# Mutations in a minibinder designed against a Xanthomonas protein

The target is the Thioesterase putative domain-containing protein from Xanthomonas.

Target sequence: MMPAFAVFQSLPMTSSCTLASALQSLQQQFIAMPPVLAMGIAVDGLHDGALRLRAPLQANVNDKANAFGGSLASLMTLASWGWLTLQLQLAGHHADVYVADSQLCYVAPVYEDLVANAEPSELGGWEAFLATFRQRGKARIGMRAQIALGSGAAAATLSGRFVAFPKR

Starting minibinder: MEYRLPYKDPATAEAARRTFEEPMGNVLRQLREAGAPEAEYRETKEFAEAVLRAFERQLRELEAR

Co-folded model of the target and the binder:
Amino acid sequence: MMPAFAVFQSLPMTSSCTLASALQSLQQQFIAMPPVLAMGIAVDGLHDGALRLRAPLQANVNDKANAFGGSLASLMTLASWGWLTLQLQLAGHHADVYVADSQLCYVAPVYEDLVANAEPSELGGWEAFLATFRQRGKARIGMRAQIALGSGAAAATLSGRFVAFPKR
Amino acid sequence: MEYRLPYKDPATAEAARRTFEEPMGNVLRQLREAGAPEAEYRETKEFAEAVLRAFERQLRELEAR
């Protein structure tokens, strides 16, 4: 609420960003955040419209030899955050993205390398978000994410609301 | 560009390296398939190589301990 808040400046329309540049920028941002780098998070790109992130189990193991629950939550949150950050860059915007709230469900322990997929929770959510962002200079969107197992099952899920503001 | 990595043992550093390298190969392949400009492909490849050099450097340091 503080968004400096709402320091609401007219949105710049920058030149369009390529997918390669946007994915590289996202990976560089993860490298620049010390706890995220420690998790070993790698950007795997877009798969069927969802952003996929990976992380090694070895860097995220708990005392029971499966994945630390905090790492699962962080990976899903960053996948959701990253999806929105990536799409805003592709749409020509440089924005700050924040999680407003989220709900997590842990379904099964993870004994394999971590994979998270994230996308908007509702059909048309991106289009509505982008229109509002361009009109009012801030917007929010519901996101969903999951930890996907090699079997195809989800080991954990996230549902959350994310907010974006323009950067100067 | 020189990256500094925080891993404290060889097994963790190797797992993180593998986790980075595989998707990066997929990204480079997708750029070729999409017809990305050569300069853009080259920039992405150079970024990937810089990160992989940082992993190699860290692995050498950890294994020398």
């Amino acid at each position: 609420m503080m968004p400096a808040f709402a320091v609401f400046q007219s949105l710049p329309m920058t030149s369009s960003c390529t997918l390669a540049s946007a994915l590289q920028s996202l990976q560089q941002q993860f490298i620049a955040m010390p706890p995220v780098l420690a998790m070993g998070i790698a950007v795997d790109g877009l798969h069927d419209g969802a952003l996929r992130l990976r992380a090694p189990l070895q860097a995220n193991v708990n005392d029971k030899a499966n994945a630390f629950g905090g790492s699962l939550a962080s990976l899903m949150t960053l996948a959701s955050w990253g999806w929105l950050t990536l799409q805003l860059q592709l749409a020509g915007h440089h924005a700050d993205v924040y999680v407003a709230d989220s709900q997590l469900c842990y379904v099964a322990p993870v004994y394999e390398d971590l994979v998270a997929n994230a996308e908007p929770s509702e059909l048309g959510g991106w289009e509505a978000f982008l229109a509002t962002f361009r009109q009012r200079g801030k917007a929010r969107i519901g996101m969903r994410a999951q930890i996907a197992l090699g079997s195809g099952a989800a080991a954990a899920t996230l549902s959350g609301r994310f907010v974006a503001f323009p950067k100067r | 560009m020189e990256y500094r990595l925080p891993y404290k043992d060889p097994a963790t550093a190797e797992a993180a390296r593998r986790t980075f390298e595989e998707p990066m190969g997929n990204v480079l392949r997708q750029l070729r398939e999409a017809g990305a400009p050569e300069a853009e492909y080259r920039e992405t490849k150079e970024f990937a190589e810089a990160v992989l050099r940082a992993f190699e450097r860290q692995l050498r340091e950890l294994e020398a301990r």

All structures and outcomes here come from computation, and no affinity has been measured.

## 1. Leu5Met

Leu5, in the binder's N-terminal loop, packs against target Leu37. Replacing it with methionine makes predicted binding stronger, and this candidate becomes the best design so far. Met5 only brushes Leu37, and binder Arg18 loses its salt bridge to target Asp113. These contacts do not explain the gain.

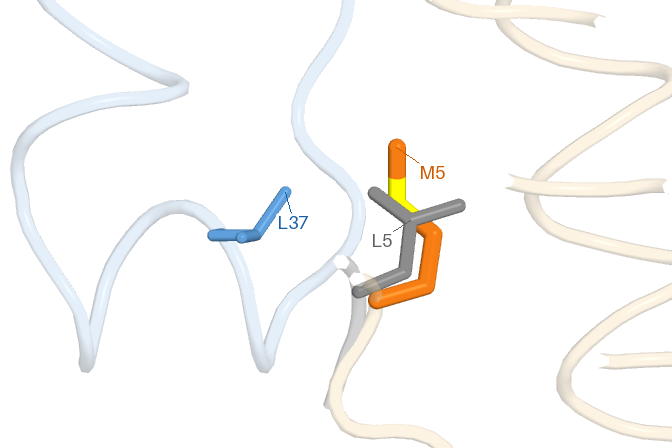
Leu5Met near target Leu37, with the old side chain gray, the new one orange and target residues blue. The close-ups each come from a single predicted structure, whose polar contacts are dashed; the text counts only contacts that most of the models share.

## 2. Glu43Asp

Glu43, on the binder's second helix, grazes target Gln24. With aspartate here, computed binding goes down. The shorter side chain keeps both the charge and the marginal contact, leaving no visible cause for the loss.

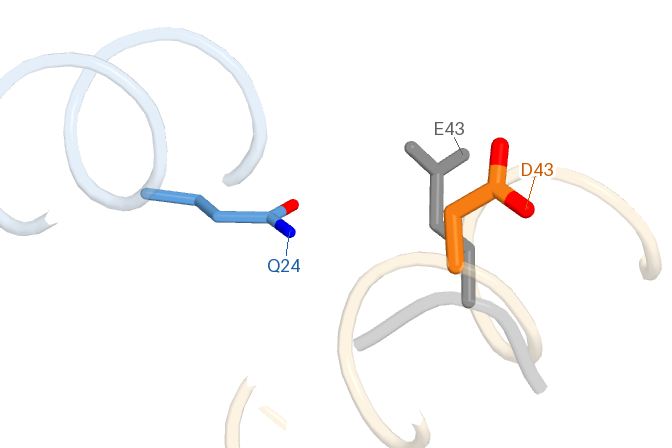
Glu43Asp beside target Gln24.

## 3. Glu40Asp + Glu43Asp

Both mutations shorten acidic side chains on the second helix, where binder Glu40 skims target Ala20 and Ser21, and binder Glu43 skims target Gln24. The candidate underperforms in silico. Asp43 still reaches Gln24, while Asp40 has no consistent partner. Since Glu43Asp is unfavorable alone, the decline cannot be assigned to Glu40Asp.

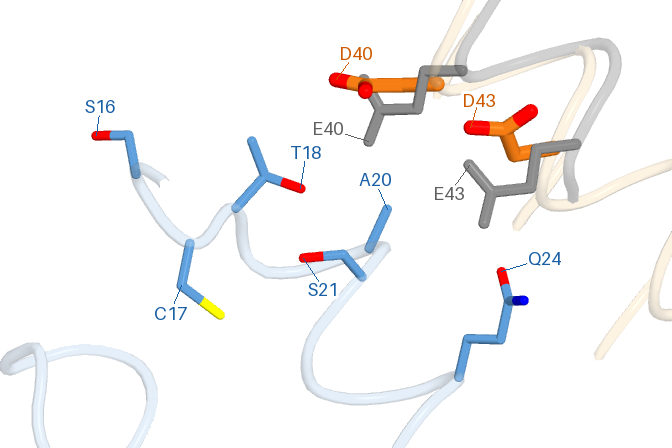
Glu40Asp + Glu43Asp with target Thr18, Ala20, Ser21 and Gln24.

## 4. Pro6Trp + Tyr7Ile

In the binder's loop, Pro6 rests on target Leu37 and Ala38, while Tyr7 packs against Ala38 and hydrogen-bonds to the Leu37 backbone. Predicted affinity decreases sharply when both are replaced, and the binder can no longer be placed reliably. Losing proline's rigidity, adding tryptophan's bulk or removing tyrosine's ring could each disturb the loop, but their effects are not separated.

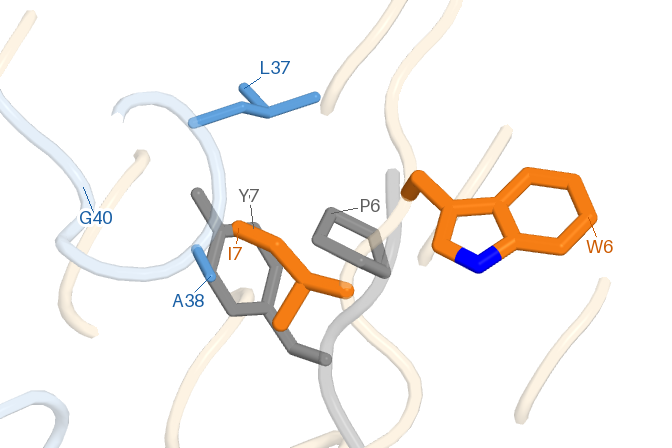
Pro6Trp + Tyr7Ile near target Leu37, Ala38 and Gly40.

## 5. Phe47Ile

From the binder's second helix, Phe47 lies across Gln24, Gln27, Gln28 and Ile31 of a target helix. The isoleucine candidate is far inferior by the score. Ile47 retains only Gln28, and binder Val51 loses target Ile31, although binder Arg18 regains its salt bridge to target Asp113. A short, branched side chain probably cannot cover the surface spanned by a flat aromatic ring.

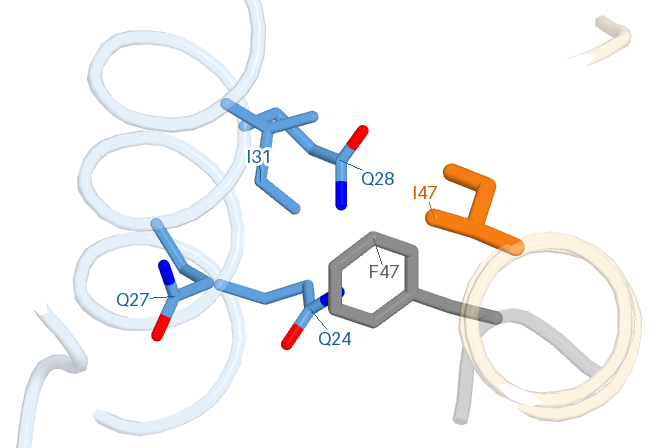
Phe47Ile against target Gln24, Gln27, Gln28 and Ile31.

## 6. Ala15Arg

Ala15, on the binder's first helix, lightly touches target Pro56 and Gln58. Arginine makes predicted binding much weaker. Yet Arg15 packs against Pro56 and forms a salt bridge with target Asp113, and binder Pro23 gains target Ala42. The added contacts do not account for the result, though accommodating a long, charged side chain may cost more than they return.

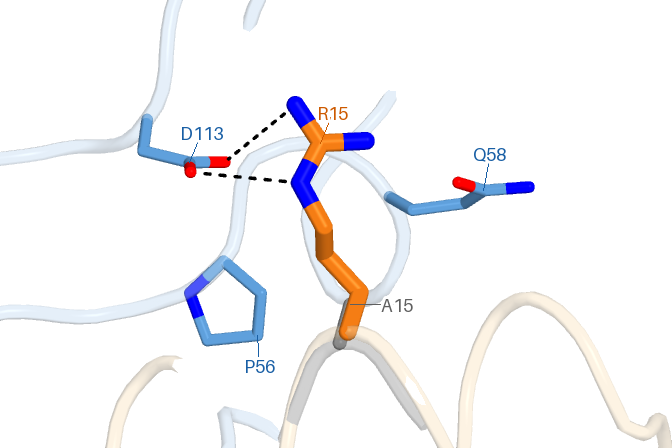
Ala15Arg with target Pro56, Gln58 and Asp113.

## 7. Glu40His

Histidine replaces binder Glu40, which sits at the edge of target Ala20 and Ser21. Computed binding goes down. Like aspartate at this position, His40 makes no lasting contact with the target, suggesting that glutamate's combination of reach and negative charge suits the site.

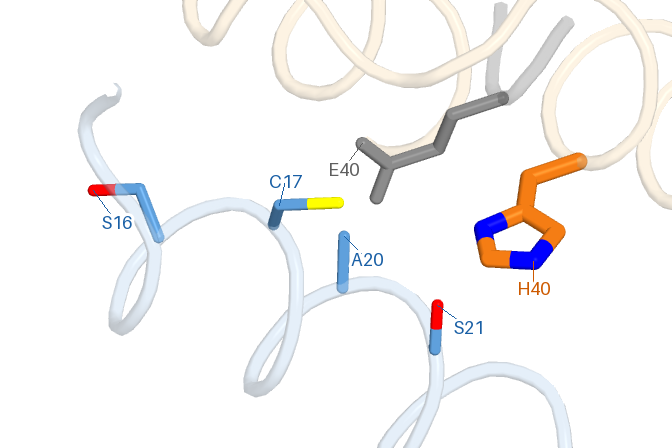
Glu40His near target Ser16, Cys17, Ala20 and Ser21.

## 8. Ala16Val

Ala16, on the binder's first helix, makes only glancing contact with target Pro56. The valine candidate underperforms badly in silico, and its binding mode is uncertain. Valine is bulkier than alanine and less favorable in helices, so crowding or helix strain is plausible.

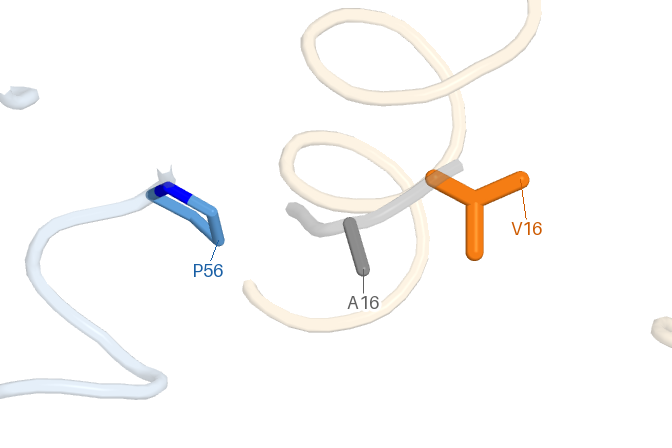
Ala16Val, laid onto the earlier design's pose, beside target Pro56.

## 9. Phe20Lys + Val51Ala

Phe20, on the binder's first helix, packs against target Gln27, and Val51, on its second, against target Ile31. With both mutated, predicted affinity decreases greatly and no dependable arrangement of the complex emerges. Each mutation reduces the nonpolar surface facing the same target helix, and either could be responsible.

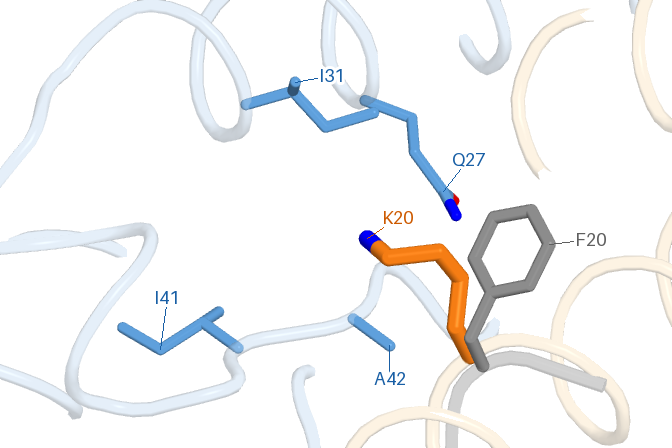
Phe20Lys, from the Phe20Lys + Val51Ala candidate, with target Gln27, Ile31, Ile41 and Ala42.

## 10. Thr12Ser

Thr12, on the binder's first helix, sits against target Gln58 and Ala59. Serine removes only a methyl group, but computed binding goes down steeply. Ser12 hydrogen-bonds to the Gln58 backbone and loses the packing, which suggests that the methyl group's fit is worth more than the new polar contact.

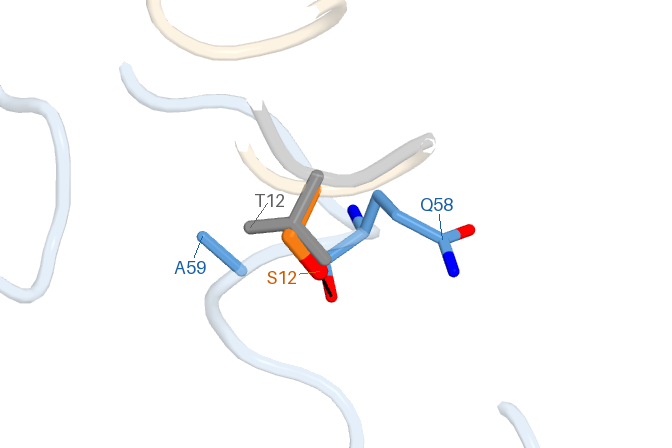
Thr12Ser beside target Gln58 and Ala59.

## 11. Met1Arg + Glu43Asp

Met1, at the binder's N-terminus, has no regular contact with the target, and binder Glu43 grazes target Gln24. This candidate outperforms the best design so far in silico, and both mutations are carried forward.

Arg1 also lacks a steady partner, and Asp43 still grazes Gln24. Elsewhere, binder Val27 gains packing against target Leu23, while binder Thr44 hydrogen-bonds to the target's Ala20 backbone and, through its own backbone, to Gln24. Comparison with candidate 2 shows that Met1Arg makes the difference when Asp43 is present, presumably indirectly. Its effect alone is untested.

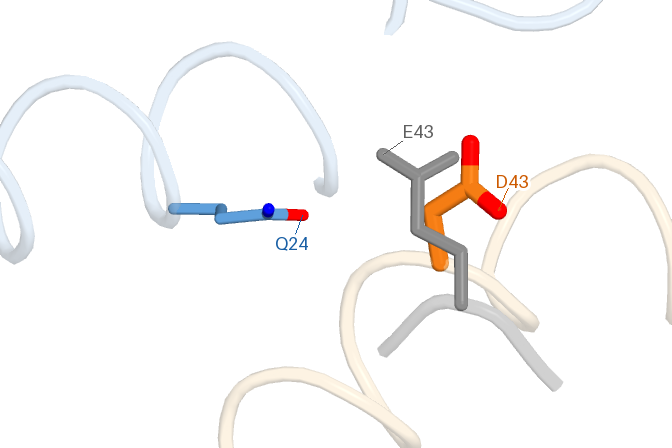
Glu43Asp, from the Met1Arg + Glu43Asp candidate, beside target Gln24.

## 12. Phe47Ile

This mutation returns on the updated binder, where Phe47 still spans target Gln24, Gln27, Gln28 and Ile31. Predicted binding is weaker. Ile47 again holds only Gln28, and the recently gained contacts of binder Val27 and Thr44 disappear. Binder Met5, Pro6 and Phe20 pick up target Leu37, Ala38 and Ile31, respectively, but apparently cannot make up for the missing ring.

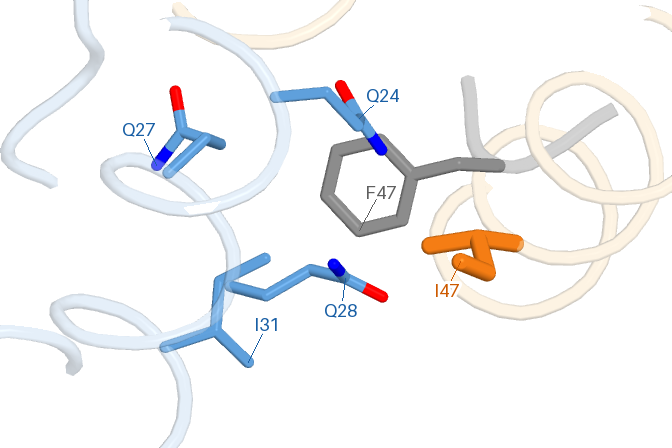
Phe47Ile in the updated binder, facing target Gln24, Gln27, Gln28 and Ile31.

## 13. Arg4Tyr + Asp9Glu

Both positions lie in the binder's loop, with Arg4 brushing target Leu37 and Asp9 brushing target Gln58. The candidate is greatly inferior by the score and has no trustworthy placement on the target. Such faint contacts explain little. Either residue might help shape the loop.

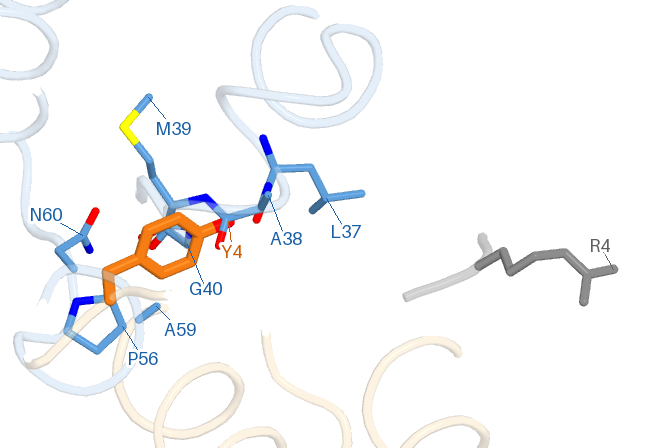
Arg4Tyr, from the Arg4Tyr + Asp9Glu candidate laid onto the earlier design's pose, near target Leu37, Ala38, Pro56 and Ala59.

## 14. Arg4Leu

Leucine now replaces binder Arg4, on the fringe of target Leu37. Predicted affinity decreases. Leu4 comes no more firmly into contact, and although binder Pro6 gains target Ala38, binder Val27 and Thr44 lose the contacts acquired in candidate 11. These distant changes hint that Arg4 influences how the whole binder sits.

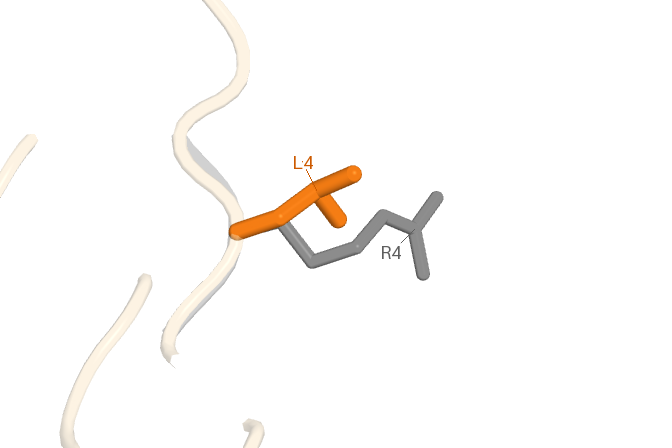
Arg4Leu, with no target residue close enough to be drawn.

## 15. Pro23Ala

Pro23 lies within the binder's first helix and packs against Asp44 on a target strand. With alanine, computed binding goes up, making this the best design so far.

Ala23 packs against both Ala42 and Asp44 of the target. Nearby, binder Glu22 gains packing and a salt bridge with target Arg54, and binder Asn26 hydrogen-bonds to Asp44, while binder Thr44 loses its hydrogen bonds to target Ala20 and Gln24. Proline cannot donate a backbone hydrogen bond, so alanine probably allows a more regular helix that settles better against the target's strands.

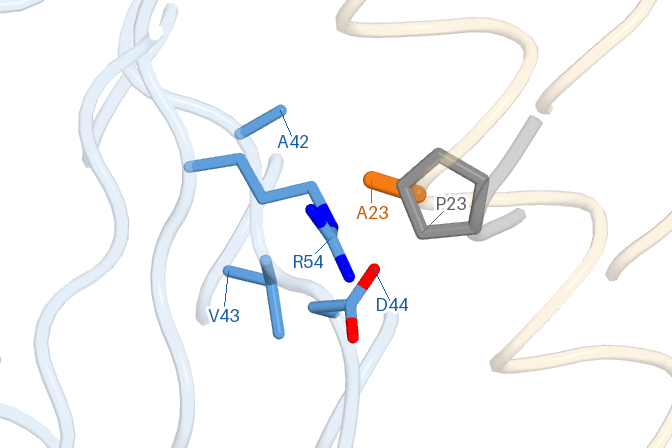
Pro23Ala with target Ala42, Val43, Asp44 and Arg54.

## 16. Tyr7Phe

Binder Tyr7 packs against target Ala38 and hydrogen-bonds to the backbone of target Leu37. Removing its hydroxyl leaves predicted binding essentially unchanged, and the mutation is not kept. Phe7 preserves the packing without the hydrogen bond. Binder Thr44 regains hydrogen bonds to target Gln24, while binder Gln30 loses its packing against target Gly45. The hydroxyl appears dispensable when the ring remains.

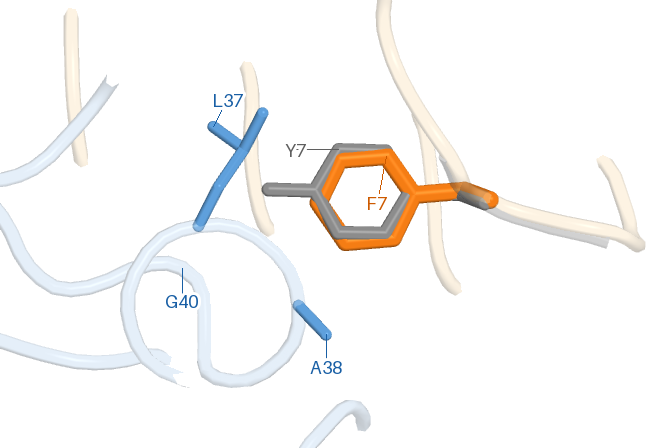
Tyr7Phe near target Leu37, Ala38 and Gly40.

## 17. Glu40Arg

In the best design so far, binder Glu40 packs against target Thr18. Reversing its charge makes predicted binding far weaker and leaves the binder's position unresolved. Thr18 lies just before a target helix, and helix N-termini generally favor negative charge, so arginine may be poorly matched. The aspartate and histidine candidates are consistent with a need for both charge and reach.

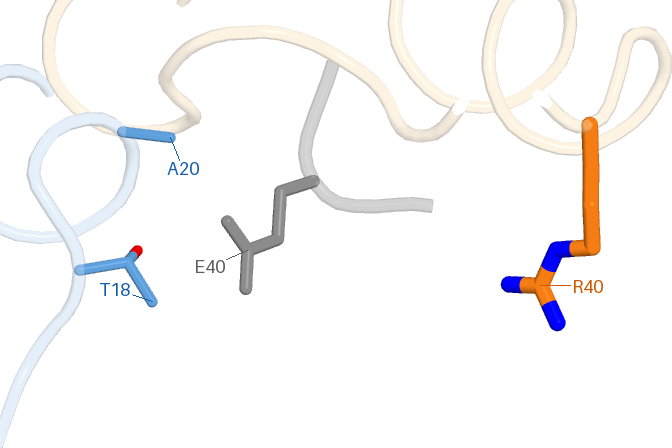
Glu40Arg, laid onto the earlier design's pose, near target Thr18 and Ala20.

## 18. Val27Ile

Val27, on the binder's first helix, rests against target Asp44. The isoleucine candidate is about equal by the score, so valine stays. Ile27 keeps Asp44 and also reaches target Leu23 and Val43, while binder Met24 gains target Gln27. There seems to be room for the extra carbon, but no clear benefit from it.

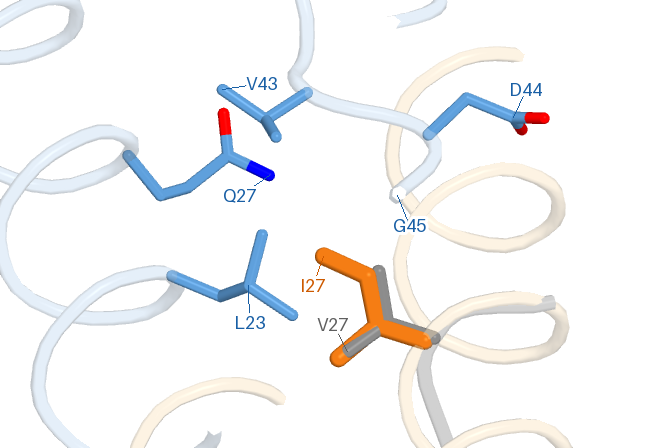
Val27Ile with target Leu23, Gln27, Val43, Asp44 and Gly45.

## The final design and what the target favors

The best design overall is candidate 15, carrying Met1Arg + Leu5Met + Pro23Ala + Glu43Asp. It is far superior to the starting design by the score, and its interface is predicted with confidence.

Final sequence: REYRMPYKDPATAEAARRTFEEAMGNVLRQLREAGAPEAEYRDTKEFAEAVLRAFERQLRELEAR

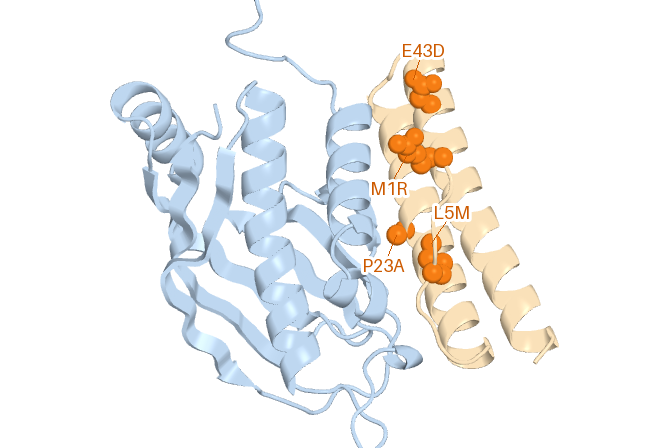
The final complex, with the target pale blue, the binder pale orange and side chains that differ from the start as orange spheres.

The predictions favor a broad aromatic side chain at binder position 47, covering the target helix from Gln24 to Ile31. Binder Tyr3, Phe20 and Val51 pack against the same helix, though their individual contributions are untested. Along the target's strands, alanine is preferred to proline at binder position 23, and valine or isoleucine suits position 27. In the model, polar binder residues complete this patch: Glu22 pairs with target Arg54, Asn26 with Asp44, and Gln30 with His47 and the Leu46 backbone.

Near target Pro56, Gln58 and Ala59, the predictions favor threonine at binder position 12 and small alanines at 15 and 16. They also favor binder Glu40 near target Thr18, and Arg4 and Met5 in the binder's loop, where either tyrosine or phenylalanine at position 7 can pack against target Ala38.

The changes they disfavor are trimming Phe47 or Thr12, enlarging Ala15 or Ala16, and removing or reversing the charge of Glu40. An added salt bridge, hydrogen bond or packing contact does not by itself ensure stronger predicted binding.